The target was HypA, a bacterial nickel metallochaperone involved in hydrogenase maturation. The site lay along an exposed strand near its C-terminus and a neighboring helix, and the binder was a nanobody.

Target: MHESGLIQALIDTAEAEAATRRAQLVGIELRLGVLAGGSPAHLREHFEHECARRGLAGVELDIRAEPDYPGGIEITGLSLRPLAKSAP

Starting binder: QVQLQESGGGLEQPGGSLRLSCATSGVTGEIDATGWYRQAPGKQRELVATFKSDGGTKYADFVEGRFTISRDNAKNTVYLQMNGLRPEDTAVYYCHALRIGRGTGLLYHYWGQGTQVTVSS

Folding the sequences together gives this model.
Amino acid sequence: MHESGLIQALIDTAEAEAATRRAQLVGIELRLGVLAGGSPAHLREHFEHECARRGLAGVELDIRAEPDYPGGIEITGLSLRPLAKSAP
Amino acid sequence: QVQLQESGGGLEQPGGSLRLSCATSGVTGEIDATGWYRQAPGKQRELVATFKSDGGTKYADFVEGRFTISRDNAKNTVYLQMNGLRPEDTAVYYCHALRIGRGTGLLYHYWGQGTQVTVSS
């Protein structure tokens, strides 16, 4: 399946959101609905490859296959570790 | 920016007590739940207790009434009072804050750095 850029777009979105919240990205939750292509194992392989390519370490992927959900693949949550900086 | 500051971990004897504190700052009124998770070596991180913004609380079954979560609204601080400590409570305890995105339902899970609790046998 040519989901070219889907994993990249998901990671781009997650990293941008973590940056907006001044936090380190440490996890992504994905929902896979009935319209999703591929398997959780296949998606995880692509995710791990892209993280390695970007030098992203320590980002956990939680994939929830929801066959009754009528959509495709979407981010449902992010795990963040706030950056420990002074707040004046 | 959400900030989480944990304190209160340490060494205790079985049957002893500890109080963990988690101060939150940076985003007033947007935190939907604050609570505690724990992780022992080689184990998955697991829920201990959570305090919801509506005042509701939830405890893991293993707590068995020994721990109490509470909130001091004036200090934006959530406490976990741990009584009757057992060796199996030994773990790193993480403060957790949940924010639910308005309109999107997107979940933002904020994690602290963790504080070690050790209960010697």

Numbering is sequential along each chain, not by an antibody scheme. However plausible they look, all structures and binding effects here were computed, not measured.

## Round 1: Tyr108Phe and Tyr110His

In the binder's CDR3, Tyr108 hydrogen-bonded to target Glu17 and Arg21 and packed on Arg21, while Tyr110 rested on target Leu80 and Pro82. Introduced together, Tyr108Phe and Tyr110His were a large predicted setback. No reliable pose emerged. The pair removed a hydroxyl and shrank a packing ring, and either could have mattered.

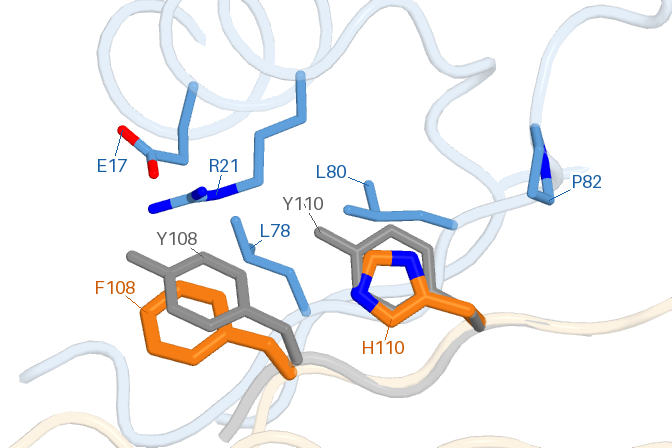
Tyr108Phe and Tyr110His near target Glu17, Arg21, Leu80 and Pro82, with old side chains gray, new ones orange and target residues blue. The close-ups each come from a single predicted structure, whose polar contacts are dashed; the description keeps to bonds found in a majority of the models.

## Round 2: Tyr110Gln

This swap changed only the ring lying on target Leu80 and Pro82. Against the running best, Tyr110Gln was predicted to leave a far poorer binder. Its placement became uncertain, probably because a flexible amide covers that nonpolar patch badly.

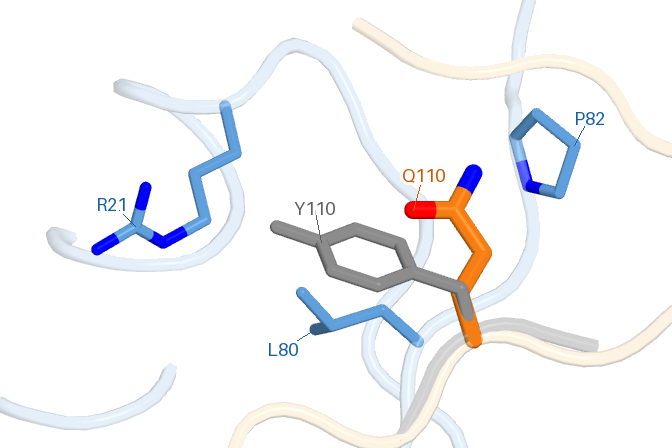
Tyr110Gln beside target Leu80 and Pro82.

## Round 3: Arg102Pro and Leu107Glu

CDR3's Arg102 had no steady contact, whereas Leu107 paired its backbone with target Thr76 and Leu78. It seemed from the prediction that Arg102Pro with Leu107Glu was highly unfavorable. No convincing complex formed. Proline might have distorted the loop, or glutamate might have been repelled by nearby target Glu29.

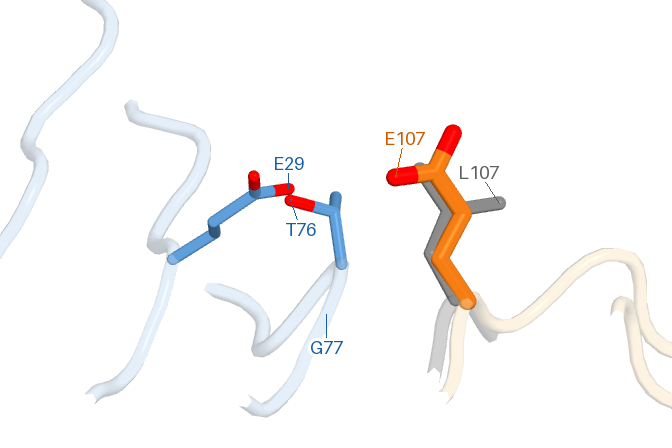
Leu107Glu near target Glu29, Thr76 and Gly77.

## Round 4: Leu106His

Binder Leu106 packed against target Ile75, Thr76 and Gly77. Set against the running best, the Leu106His variant had far inferior predicted binding. It lacked a dependable pose, suggesting that a polar ring suited this spot less than an aliphatic chain.

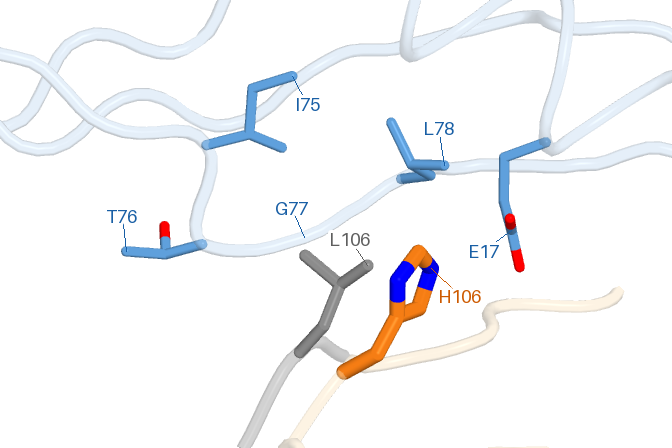
Leu106His beside target Ile75, Thr76 and Gly77.

## Round 5: Leu107Ile and Tyr108Asn

Binder Leu107 paired with the target strand, and Tyr108 reached Glu17 and Arg21 on the target helix. Leu107Ile with Tyr108Asn was a major computed setback. The pose was unresolved. Asparagine was plausibly too short to reach the helix, though isoleucine's share was unknown.

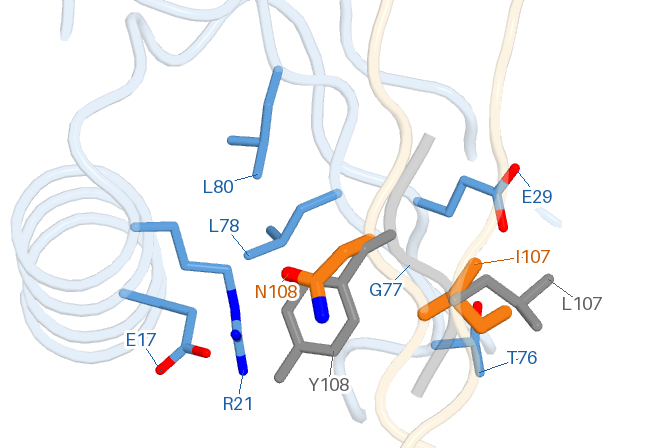
Leu107Ile and Tyr108Asn near target Glu17, Arg21, Thr76 and Leu78.

## Round 6: Leu106Ile

Here the binder's leucine on target Ile75, Thr76 and Gly77 became its isomer. Leu106Ile was predicted to make a better binder and joined the running best. Isoleucine only grazed those residues, so contacts did not explain the gain. Its beta-branching may have favored an extended backbone.

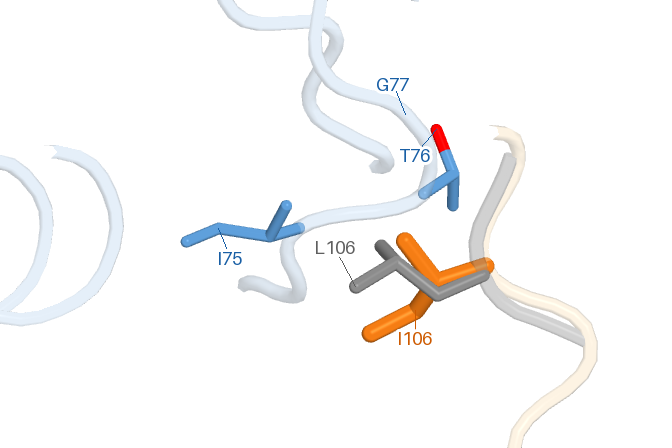
Leu106Ile beside target Ile75, Thr76 and Gly77.

## Round 7: Tyr110Arg

Binder Tyr110 covered target Leu80 and Pro82. In the running best, Tyr110Arg appeared strongly unfavorable to modelled binding. No trustworthy pose remained. Arginine probably fitted the nonpolar patch poorly, and it brought positive charge toward target Arg21 and Arg22.

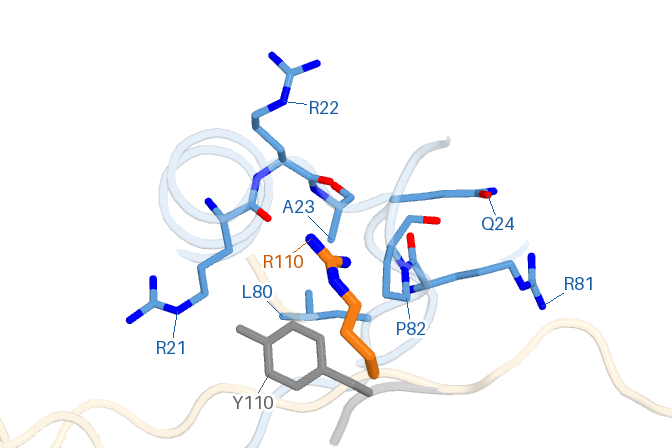
Tyr110Arg among target Arg21, Arg22, Leu80 and Pro82.

## Round 8: Glu30Pro and Leu107Arg

Glu30, in CDR1, had no lasting target contact, and Leu107 made backbone hydrogen bonds to target Thr76 and Leu78. The variant with Glu30Pro and Leu107Arg showed superior predicted binding, and both swaps were carried forward. Arg107 kept the backbone bonds, and Pro30 made no steady contact either. Attraction to target Glu29 or a stiffer CDR1 might have helped, but the contacts showed neither, and neither swap could claim the credit.

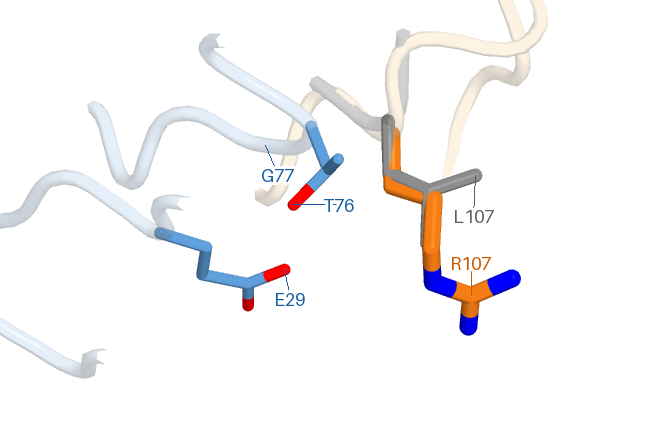
Leu107Arg near target Glu29, Thr76 and Gly77.

## Round 9: Tyr108Phe

Binder Tyr108 hydrogen-bonded to target Glu17 and Arg21, and by now packed on Leu78 as well as Arg21. Introduced alone, Tyr108Phe was a predicted setback. The ring still packed, but the hydrogen bonds vanished, and binder Arg107 came close to the like-charged target Arg64. The missing hydroxyl was the likely cost.

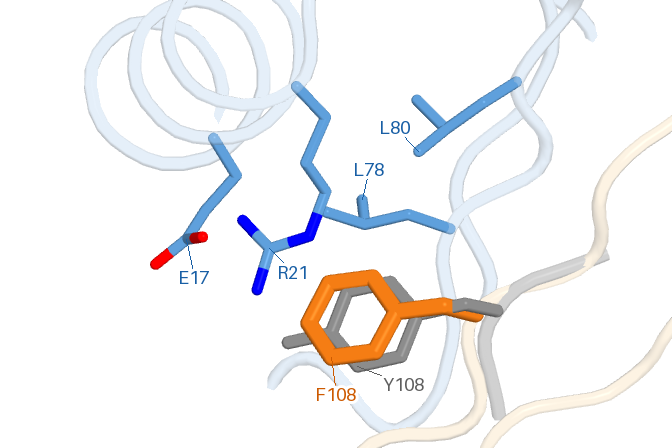
Tyr108Phe among target Glu17, Arg21, Leu78 and Leu80.

## Round 10: Arg99His and Tyr108Phe

CDR3's Arg99 had no steady contact in the running best, while Tyr108 bonded to the target helix. Arg99His with Tyr108Phe was predicted to leave binding about unchanged, and was not kept. Phe108 again packed without hydrogen bonds, His99 made no stable contact, and binder Val2 gained packing on target Pro82. Arg99His apparently offset the lost hydroxyl, perhaps by removing charge from a basic neighborhood.

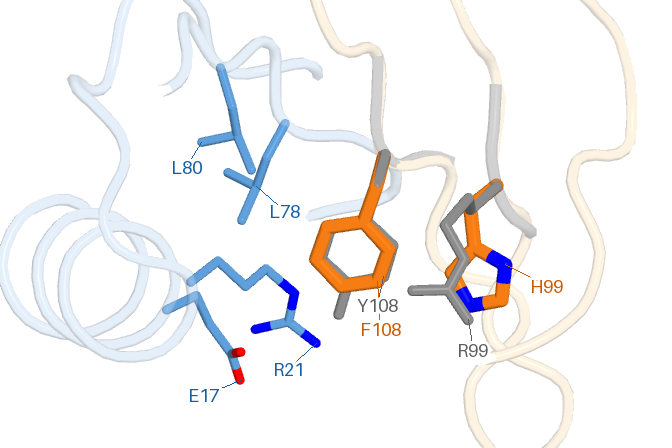
Arg99His and Tyr108Phe, with target Glu17, Arg21 and Leu78.

## Round 11: His109Trp and Tyr110His

Binder His109 hydrogen-bonded to target Glu29, packed on Ser79 and paired its backbone with Leu78 and Leu80. Its neighbor Tyr110 lay on target Leu80 and Pro82. His109Trp with Tyr110His seemed very unfavorable in the prediction. The binder found no clear position. Tryptophan may have crowded the strand, but losing Tyr110 might have sufficed.

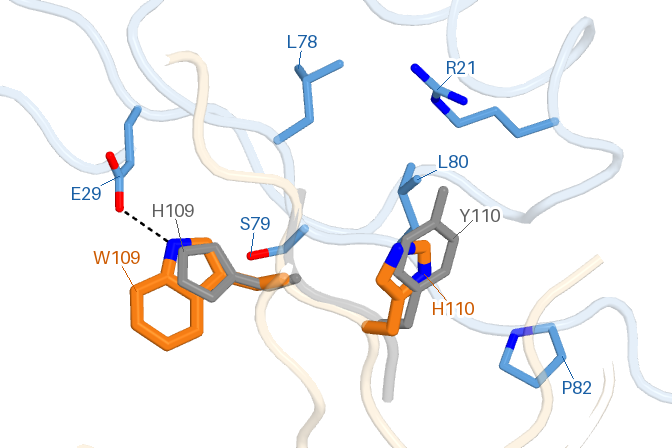
His109Trp and Tyr110His near target Glu29, Ser79, Leu80 and Pro82.

## Round 12: Arg107Lys and Tyr108Arg

Binder Arg107 paired with target Thr76 and Leu78, and Tyr108 held target Glu17 and Arg21. The Arg107Lys and Tyr108Arg variant was computed to be far inferior. No credible pose was found. Lysine preserved the charge, so I would suspect the arginine placed against target Arg21, although the swaps were not separated.

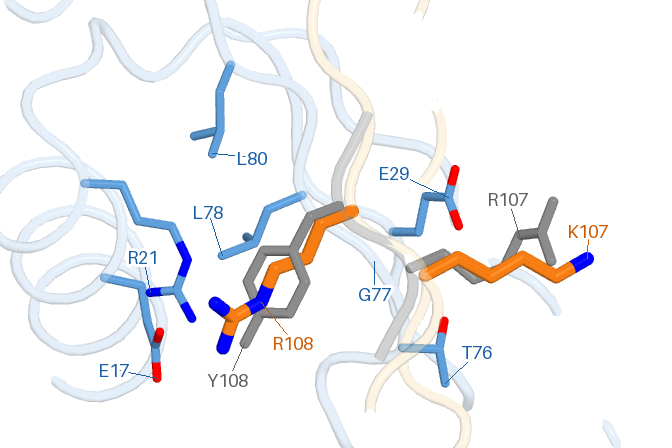
Arg107Lys and Tyr108Arg near target Glu17, Arg21, Glu29 and Thr76.

## Round 13: Arg107Tyr and Tyr110Asn

Binder Arg107 bonded to the target backbone at Thr76 and Leu78, and Tyr110 packed on Leu80 and Pro82. Arg107Tyr with Tyr110Asn was a severe predicted setback. The complex was poorly defined. Asparagine likely shared glutamine's weakness at 110, obscuring any effect at 107.

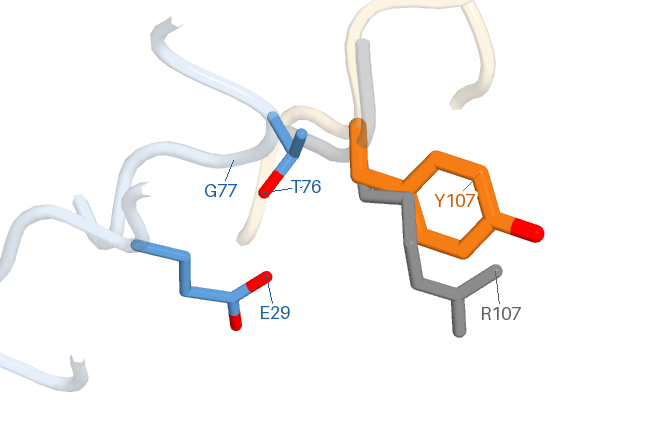
Arg107Tyr near target Glu29, Thr76 and Gly77.

## Round 14: Arg107Phe and Tyr110Ser

These swaps replaced the same strand-pairing arginine and packing tyrosine. Arg107Phe with Tyr110Ser was expected to leave a much poorer binder. Again no pose was reliable. Serine would presumably leave target Leu80 and Pro82 uncovered, so phenylalanine could not be judged separately.

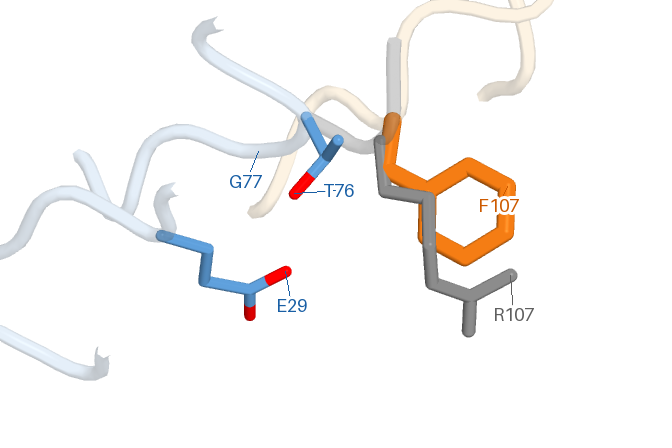
Arg107Phe near target Glu29, Thr76 and Gly77.

## Round 15: Ile106Leu and Arg107Ser

Binder Ile106 brushed target Ile75, Thr76 and Gly77, and Arg107 paired with Thr76 and Leu78. Ile106Leu with Arg107Ser looked strongly unfavorable to predicted binding. No settled pose appeared. Leu106 had supported one in the starting design, which cast suspicion on serine or on the combination.

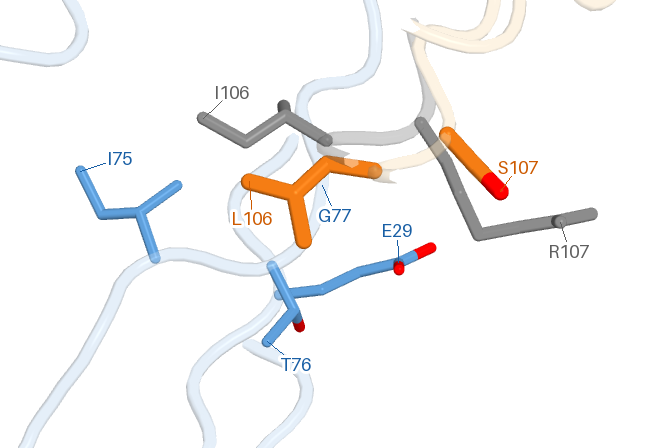
Ile106Leu and Arg107Ser near target Glu29, Ile75, Thr76 and Gly77.

## Round 16: Ile31Leu

Ile31, in CDR1, had no persistent target contact. The Ile31Leu variant's predicted binding was about level with the running best, which stayed as it was. Leucine made no steady contact either, consistent with a conservative swap outside the interface.

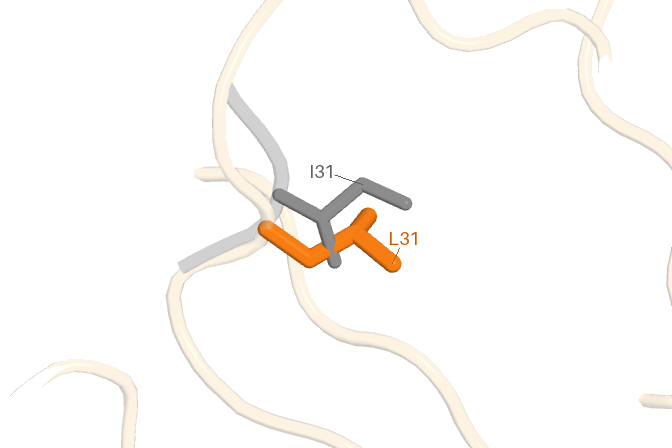
Ile31Leu, with no target residue close enough to be drawn.

## Round 17: Arg107Asn

Binder Arg107's contacts ran through its backbone, to target Thr76 and Leu78. Arg107Asn alone was a large computed setback. The pose became uncertain, so the side chain evidently mattered too. Since leucine and arginine had both supported the pairing, a short polar residue may have held the strand shape less well.

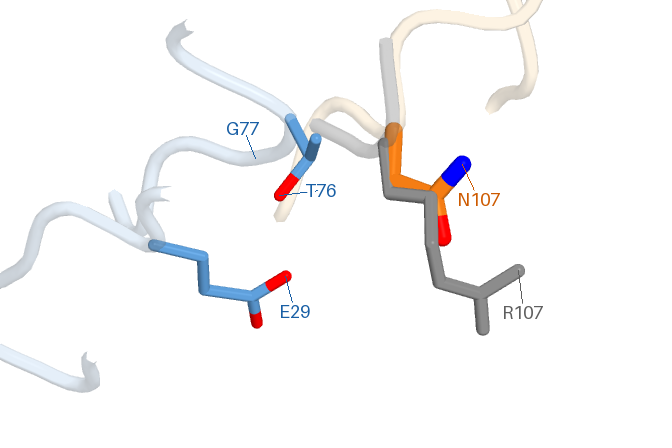
Arg107Asn near target Glu29, Thr76 and Gly77.

## Round 18: Arg107Ser and Tyr108Met

Binder Arg107 paired with the target strand, while Tyr108 bonded to target Glu17 and Arg21 and packed on Arg21 and Leu78. Arg107Ser with Tyr108Met was predicted to leave a far poorer binder. Ser107 kept the backbone bonds, Met108 packed on target Arg21, Leu78 and Leu80, and Ile106 packed on target Ile75. However, the hydrogen bonds from 108 disappeared, as did the one from binder Gln1 to target Arg22. Extra packing apparently could not make up for those losses and the missing arginine.

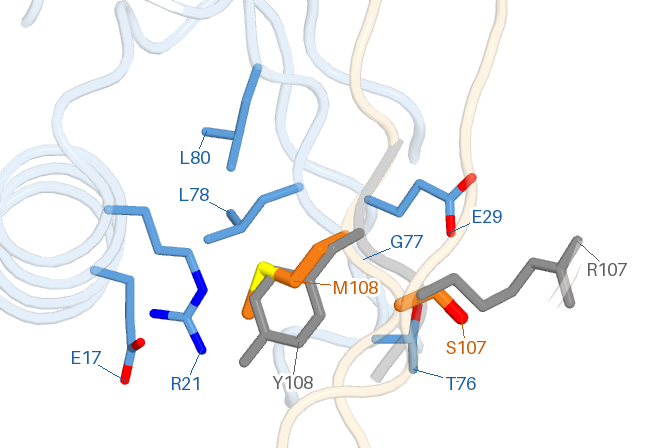
Arg107Ser and Tyr108Met near target Glu17, Arg21, Leu78 and Leu80.

## What this target wants

The best design came from round 8. It carried Glu30Pro, Leu106Ile and Leu107Arg, and was predicted to bind far better than the start.

Final binder: QVQLQESGGGLEQPGGSLRLSCATSGVTGPIDATGWYRQAPGKQRELVATFKSDGGTKYADFVEGRFTISRDNAKNTVYLQMNGLRPEDTAVYYCHALRIGRGTGIRYHYWGQGTQVTVSS

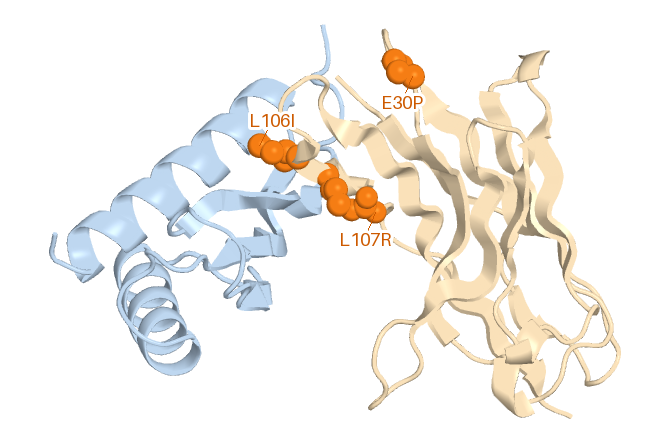
The final complex, with the target pale blue, the binder pale orange and side chains that differ from the start as orange spheres.

The predictions favored a binder that extends the target's sheet, with the backbones of binder residues 107, 109 and 111 pairing with target Thr76, Leu78 and Leu80. Framework Gln1 and Gln3 added hydrogen bonds to target Arg22 and Leu83, respectively.

On the binder, they favored isoleucine at 106 and arginine at 107, the latter gained together with Pro30. Position 108 was best served by tyrosine, whose ring packed on target Arg21 and Leu78 while it hydrogen-bonded to Glu17 and Arg21. Phenylalanine broke even only alongside His99. His109 bonded to target Glu29, though it was never varied alone. Tyr110 covered target Leu80 and Pro82, and every variant lacking it fared far worse in the predictions.

The swaps to avoid, on this computed evidence, were histidine at 106, short polar residues at 107, nonaromatic residues at 108 (tested only in pairs), and smaller polar or charged residues at 110.